An aspartate, the only acidic residue of the site, sits on a helix beside the exposed edge of a β-sheet in the target, a dynein light chain from Chattonellaceae.

Target sequence: MSKSKKSKRGGSSEPEPDEIYDFPLLQEAAGKVAQEALARVLEGQRFHPAKVAEWTDLVCQETLAGLRGLSRGLKFAVSCLVFQKGAEGEGVAEAAPLATTVCGHWDPARDGALSLRWENASIGCLLVVSGYAL

Starting minibinder, 66 residues: SYSFPFRLKLISEGRIYPAIAEYKDDEPTIEIFPDEDGNEISDEDREILERVFKLNNEEALKVLSQ

Folding the sequences together gives this model.
């Protein structure tokens, strides 16, 4: 049976208090999960084009594993873009609030997205975490 | 404009679906594959995730074009 219930048993049932269905309530914790996954995979690495696919898979896998620990009532999507960093200051702008710009057609009380930029001396990464309750 | 495959993983209803995406100016694409047990993502979830991906495409293109 699908676990993507759209209703809570016709409105007379109370949702479980420890299940979170609203992505905005998780945003800080999701950011921490993502930052930790990025650090575990990319910290200490130098950019190497042959490793990009492996790093991308690992970041996504680690992030999704952590997100599943935060909520079972939300569906998550994670996309990861790893690139070679240019000269300092030419990299991705640091803008945590980008998450609010990608939620325009979702339920803003429940759905959301978080955009994270991570970098070290040679590697840049754009990680987008999206959550939604259908 | 970039048309390289990027690896993604998606969770829907507690399942993880591999995906490959291409970031493009005028026709971004995402292909979502069955999970490790062979379960396909629902049509409803696929539509939502494809829409989310298209919205994120513009940000990804900015990052790639720097």
């Amino acid at each position: 049976m699908s676990k993507s219930k759209k209703s809570k048993r016709g409105g007379s049932s109370e949702p479980e208090p420890d299940e979170i269905y609203d992505f905005p309530l998780l945003q800080e914790a999701a950011g921490k999960v993502a930052q930790e996954a990025l650090a575990r995979v990319l910290e200490g690495q130098r950019f190497h084009p042959a490793k990009v696919a492996e790093w991308t898979d690992l970041v996504c896998q680690e992030t999704l594993a952590g997100l599943r620990g935060l909520s079972r009532g939300l569906k998550f999507a994670v996309s990861c873009l790893v690139f070679q960093k240019g000269a300092e200051g030419e990299g991705v702008a640091e803008a945590a609030p980008l998450a609010t710009t990608v939620c325009g057609h979702w339920d803003p009380a429940r759905d959301g997205a978080l955009s994270l930029r991570w970098e070290n001396a040679s590697i840049g990464c754009l990680l987008v975490v999206s959550g939604y309750a259908l | 404009s970039y048309s390289f495959p990027f690896r993604l993983k998606l969770i829907s209803e507690g399942r993880i679906y591999p995906a490959i995406a291409e970031y493009k100016d005028d026709e971004p694409t995402i292909e979502i594959f069955p999970d490790e047990d062979g379960n396909e993502i629902s049509d409803e979830d696929r539509e939502i995730l494809e829409r989310v991906f298209k919205l994120n495409n513009e940000e990804a293109l900015k990052v790639l074009s720097q």

All structures and outcomes here are a model's predictions, not verified by measurement.

The binder's first strand paired with the target's sheet at F76 and V78, and binder R7 formed a salt bridge with that aspartate, D57. The binder's helix lay across the face of the sheet. Each variant was compared with the parent sequence, meaning the best design up to that point. Swaps always refer to binder residues.

## Variant 1

R7N+K9R+E13L ranked worse than the parent sequence. No reliable pose emerged. In the parent, strand residue R7 had paired with target D57, K9 had rested on target Q61 and L64, and loop residue E13 had made no lasting contact. Asparagine cannot form a salt bridge, a plausible cost, though the swaps could not be judged separately.

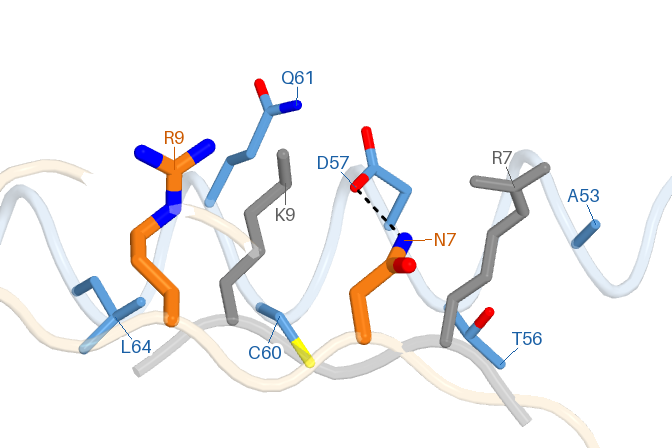
K9R and R7N near target D57, Q61 and L64, with old side chains in gray, new ones in orange and target residues in blue. Here and below, any dashes link polar atoms that lie close in one sampled model; the text goes by what most predictions agree on, which may be fewer bonds.

## Variant 2

Computed binding went down with R7Q+E13P+L49F. The model could not place this variant with confidence. Glutamine removed the charge facing target D57, proline restricted the loop backbone, and phenylalanine enlarged a helix residue that had touched target Y132. Any of these might have been responsible.

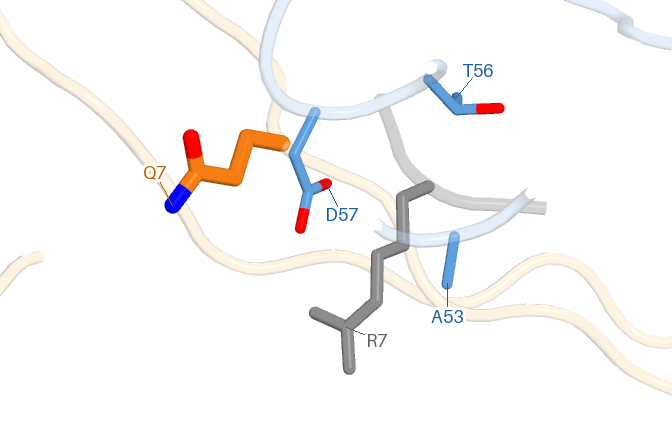
R7Q near target A53, T56 and D57, with the variant laid onto the parent's pose.

## Variant 3

G14A, in the binder's loop, ranked worse. G14 had only grazed target R68, and the variant had no dependable pose, so contacts explained little. Glycine allows backbone angles that alanine disfavors, and this turn may have needed them.

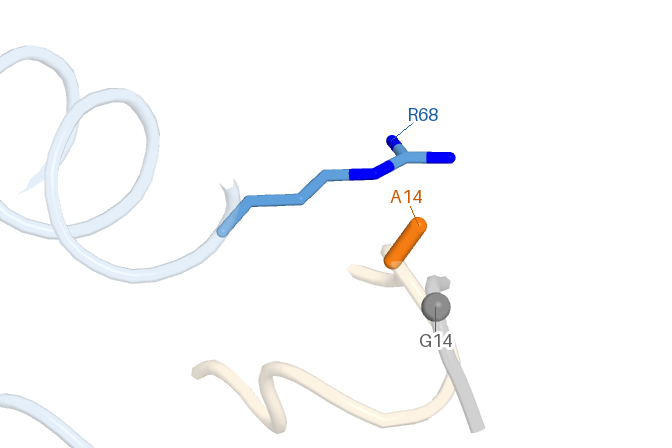
G14A beside target R68, with the variant superposed on the parent's pose.

## Variant 4

With L49I, computed binding went down. The pose became uncertain. Leucine had lain against target Y132, and isoleucine, although the same size, branches closer to the backbone and suits helices less well. Shape may therefore have mattered more than hydrophobicity here.

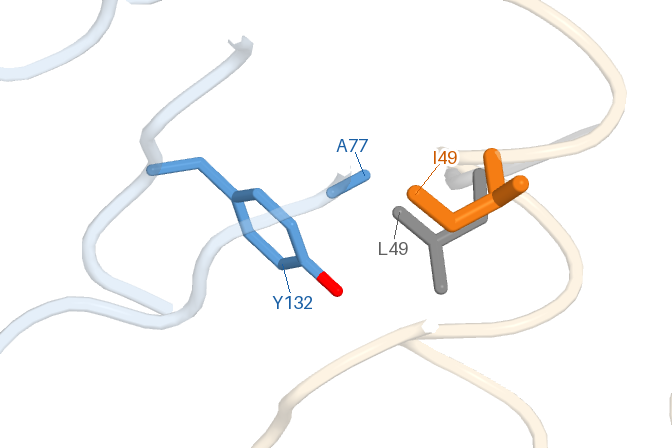
L49I near target A77 and Y132, overlaid on the parent's pose.

## Variant 5

F6M+I11D+V63L ranked below the parent sequence. It yielded no trustworthy pose. Binder F6, I11 and V63 had touched target L81, L64 and F83, respectively. Aspartate at 11 was the likeliest liability, since it is a poor strand former and put a charge where a nonpolar contact had been, but it was not tested alone.

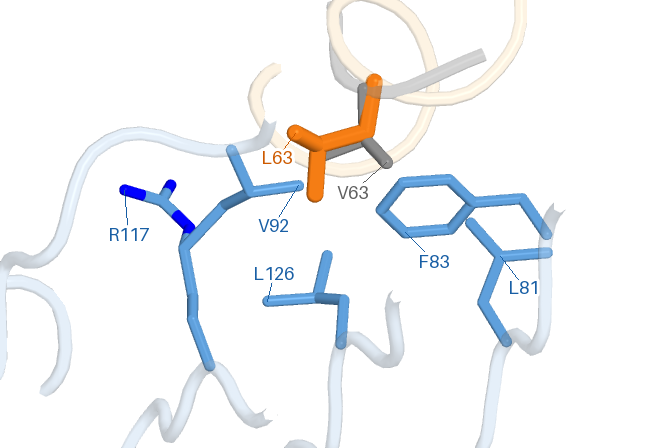
V63L near target L81, F83 and L126, with the variant laid onto the parent's pose.

## Variant 6

I11D+S12P+L49F also ranked worse. Its placement on the target was unresolved. Besides repeating swaps at 11 and 49, it replaced a serine that had brushed target K75. Proline lacks an amide hydrogen and may have distorted the strand right beside the backbone hydrogen bond between binder residue 11 and target F76.

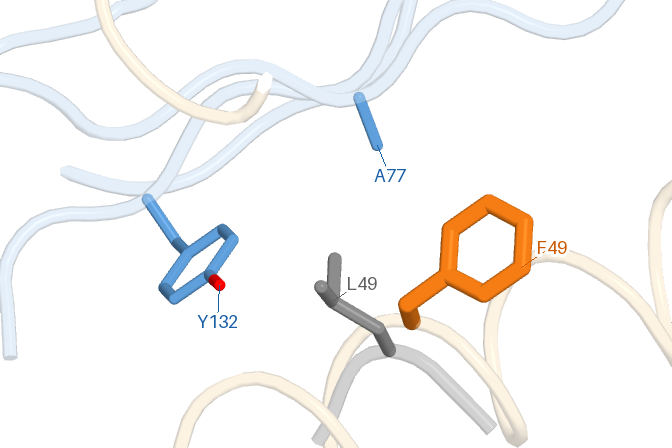
L49F near target A77 and Y132, superposed on the parent's pose.

## Variant 7

K9Y sent computed binding sharply up, and this variant became the parent sequence. Lysine had lain against target Q61 and L64. Tyrosine hydrogen-bonded to target D57 and packed against D57, C60 and L64, while keeping the backbone bond to V78. Its ring probably covered the helix surface better than a flexible chain, with the hydroxyl well placed for the carboxylate.

The pose shifted too. Binder R7 gained contact with target C60 and a backbone hydrogen bond to C80, extending the strand pairing. Binder V52 reached target A77, while binder L64 left target L81.

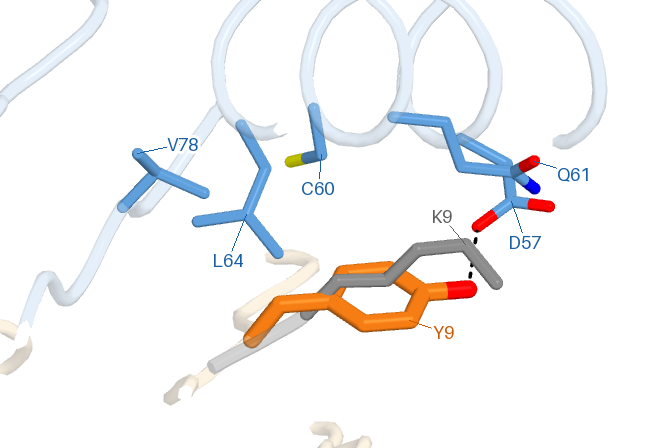
K9Y among target D57, C60, Q61, L64 and V78.

## Variant 8

Y9R+R51S+V52L ranked far worse than the new parent. No confident placement was found. The swaps removed the tyrosine at target D57, shortened a helix residue that had touched target W106, and enlarged the valine over target A77, V78, S79 and V128. Given the effect of K9Y alone, losing the tyrosine was the leading suspect.

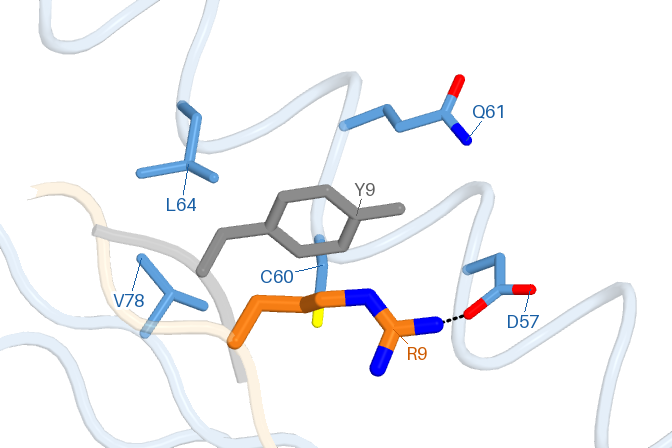
Y9R beside target D57, C60, Q61 and L64.

## Variant 9

Computed binding went down for F6A+I11N+V52L. A6 still touched target L81, and L52 kept the valine's partners. N11 retained the backbone bond to target F76 but lost isoleucine's packing on L64, R68 and F76, suggesting that a small polar residue left this patch uncovered. Elsewhere binder F4 reached target L81, but binder R7, Y9 and N56 each gave up some contact.

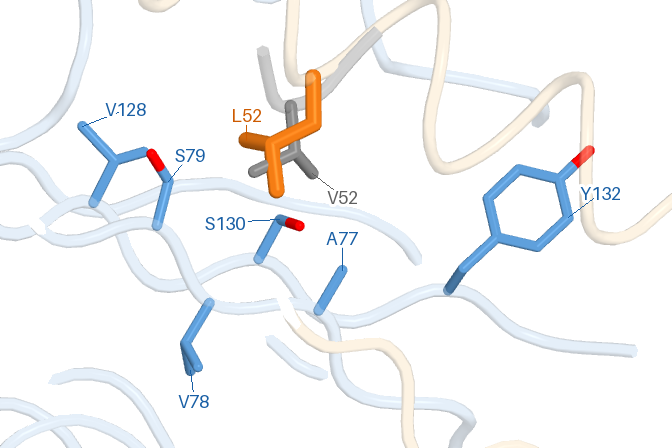
V52L over target A77, V78, S79 and V128.

## Variant 10

I11F+R51N+L55I ranked better and was carried forward as the parent sequence. F11 packed on target L64 and R68 and kept the backbone bond to F76, an aromatic ring being a reasonable partner for both leucine and arginine. N51 traded arginine's contact with target W106 for a hydrogen bond to Y132, and I55 stayed on target V128. Binder I16 and V52 newly touched target L64 and Y132, respectively. The gain could not be assigned to any one swap.

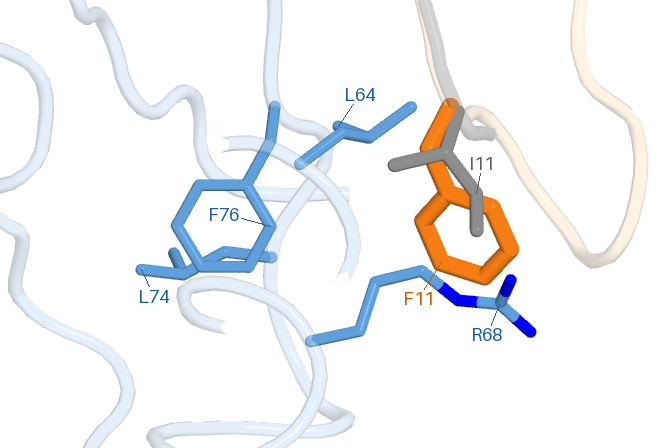
I11F next to target L64, R68, L74 and F76.

## Variant 11

F4Y left computed binding about level, and the parent sequence was kept. Phenylalanine, early in the strand, had scarcely reached target L81, whereas tyrosine settled against F47, P49 and V52 of the target. Added contacts at the margin did not translate into a better rank.

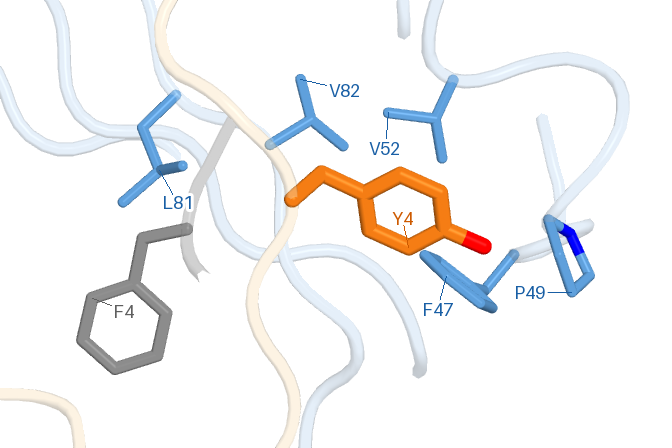
F4Y near target F47, P49, V52 and L81.

## Variant 12

With R7Q+Y9M+I48H, computed binding went far down. The binder took a different pose. Q7 made a backbone bond to target S79 but lost the salt bridge to D57 and the pairing with C80. M9 covered much the same surface as tyrosine without hydrogen-bonding to D57, and H48 touched target W106 as well as Y132. Leaving D57 without its polar partners may have been costly, although the swap at 48 could also have contributed.

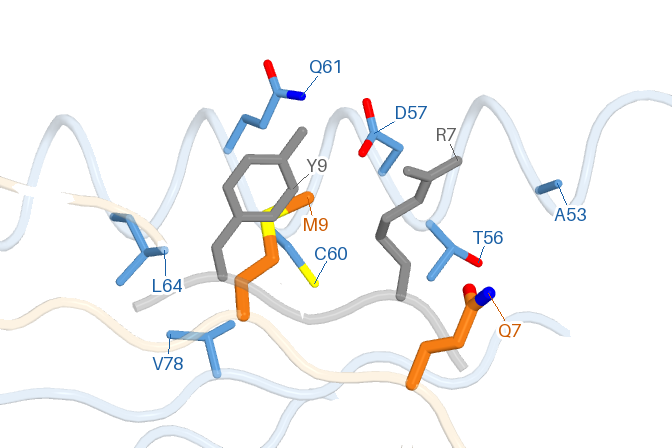
Y9M and R7Q facing target T56, D57, C60 and Q61.

## Variant 13

I48E, on its own, ranked far worse. The pose changed, with glutamate touching target L134 instead of Y132, where isoleucine had rested. The binder's helix apparently needed a nonpolar side chain against that ring, and a carboxylate is expensive to shield from water.

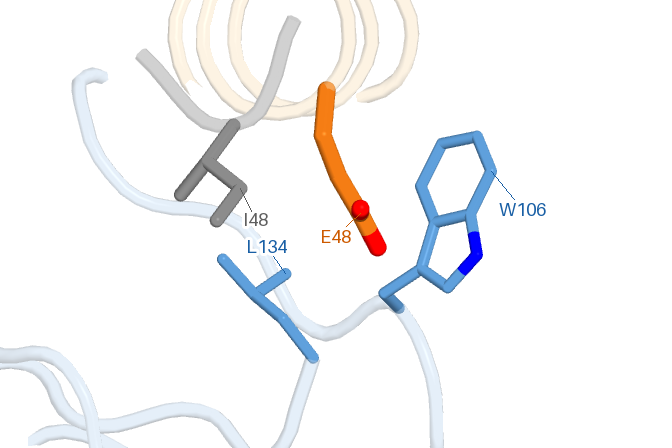
I48E near target W106 and L134, with the old binder laid onto the new pose.

## Variant 14

E44Q made little difference to the ranking and was not adopted. Glutamate, in the binder's helix, had only skimmed target K75 and H105. Glutamine hydrogen-bonded to both and leaned on H105, while binder V52 lost contact with target Y132. Hydrogen bonds at a rim compete with water, which may explain why they added so little.

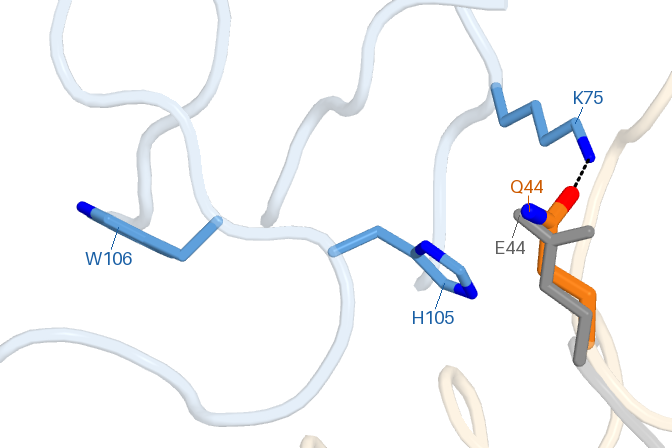
E44Q beside target K75, H105 and W106.

## Variant 15

Computed binding held steady with L64M, so the parent sequence stayed. At the end of the binder's helix, methionine lay against target F83 just as leucine had. Either nonpolar side chain seemed adequate.

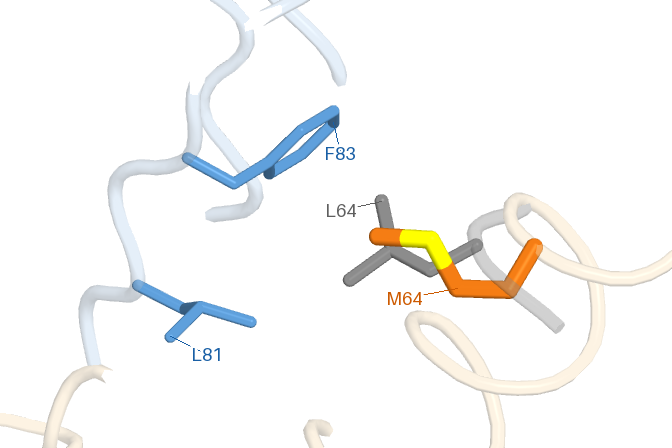
Binder swap L64M near target L81 and F83.

## Variant 16

L8A+V52I+N56Q ranked about the same and was set aside. A8 still touched target S79, and I52 exchanged target Y132 for V78. Q56 kept asparagine's hydrogen bonds to the backbone of target S79 and L126, though not its other contacts with S79. Binder R7 gained a backbone bond to target S79, while it and Y9 lost some packing on the target's helix. The preserved amide may have helped the binder absorb these changes.

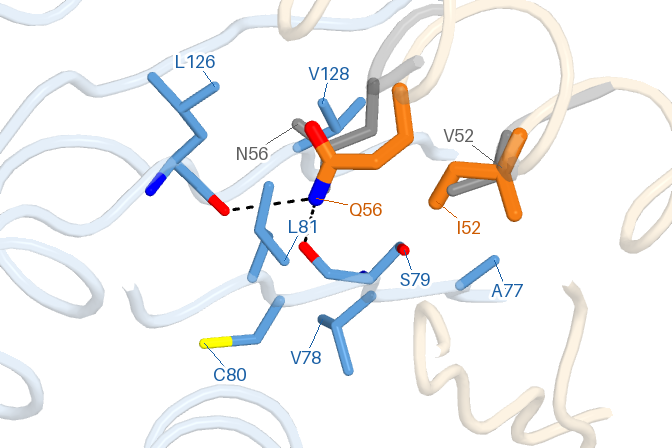
N56Q and V52I over target A77, V78, S79, L126 and V128.

## Variant 17

P5M brought computed binding down. Both residues made only glancing contact with target L81. Farther along the strand, binder R7 lost packing on target D57 and C60, and Y9 on D57, although Y9 reached target V78 and binder E59 formed a salt bridge with target R117. Proline may have held the strand in shape, but similar packing losses were tolerated in variant 16, so the contacts gave no full explanation.

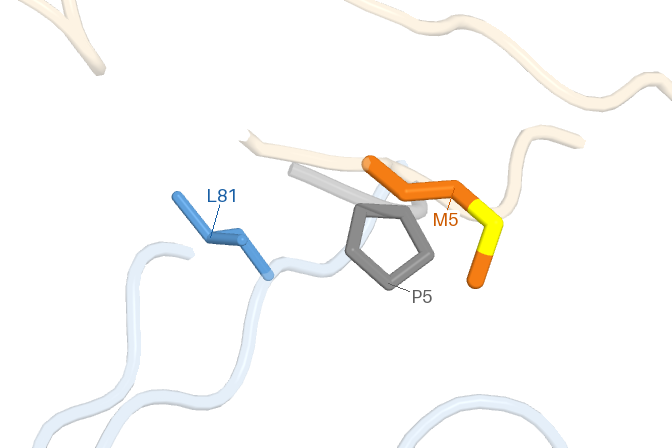
P5M beside target L81.

## Variant 18

L49M ranked level with the parent sequence, which was retained. In this pose leucine only grazed target A77, and methionine had no steady partner, while binder E59 picked up target L98. Unlike in the starting design, position 49 contributed little contact, which probably made it more forgiving.

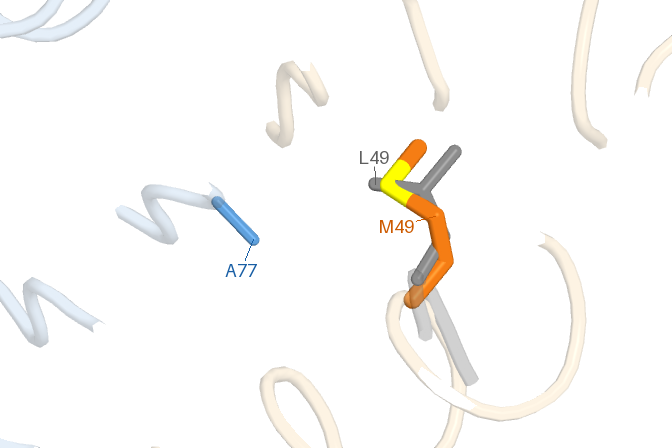
L49M near target A77.

## Variant 19

For R7K+L10F+D45K, computed binding went down steeply. The model found no convincing pose. Lysine at 7 kept the charge facing target D57 but lacked arginine's reach, and phenylalanine at 10 added bulk over target A77. D45K turned a salt bridge with target K75 into a likely repulsion. Their separate costs remained unknown.

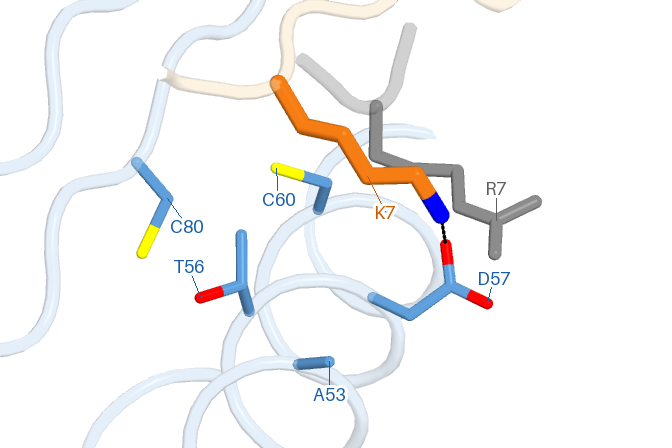
R7K near target T56, D57, C60 and C80.

## What the target wants

The best design overall was variant 10, carrying K9Y+I11F+R51N+L55I. It ranked far better than the start, with a confidently predicted interface.

Final sequence: SYSFPFRLYLFSEGRIYPAIAEYKDDEPTIEIFPDEDGNEISDEDREILENVFKINNEEALKVLSQ

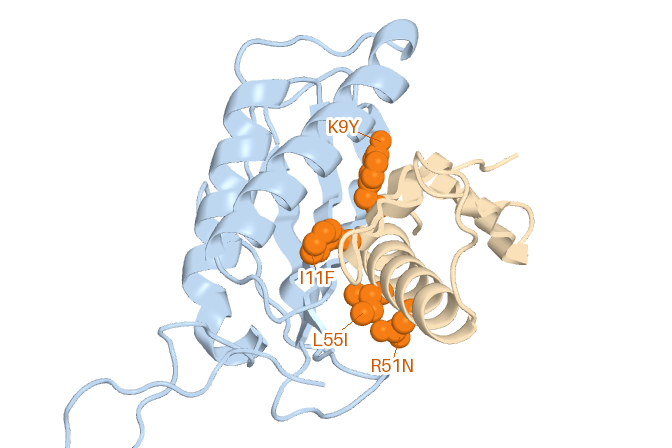
The final complex, with the target in pale blue, the binder in pale orange and the side chains that differ from the start as orange spheres.

The predictions favored a binder strand paired with target F76, V78 and C80, with side chains reaching onto the neighboring helix. Tyrosine at binder position 9 had the clearest support, combining packing with a hydrogen bond to target D57. Arginine at 7 supplied a salt bridge to the same aspartate, and position 11 appeared to need a sizeable nonpolar residue against target L64 and R68.

On the binder's helix, the predictions favored a nonpolar residue at 48 against target Y132. The best design also had aliphatic residues at 52 and 55 over target V128, amides at 51 and 56 for hydrogen bonding, aspartate at 45 opposite target K75, and nonpolar residues at 63 and 64 against target F83. The swaps tried at 4, 44 and 64 changed little.

The predictions argued against glutamate at 48, methionine in place of P5 and, in the starting design, G14A and L49I. Variants that replaced R7 or Y9, made position 11 polar or reversed the charge at 45 also ranked worse, though always in combination with other swaps.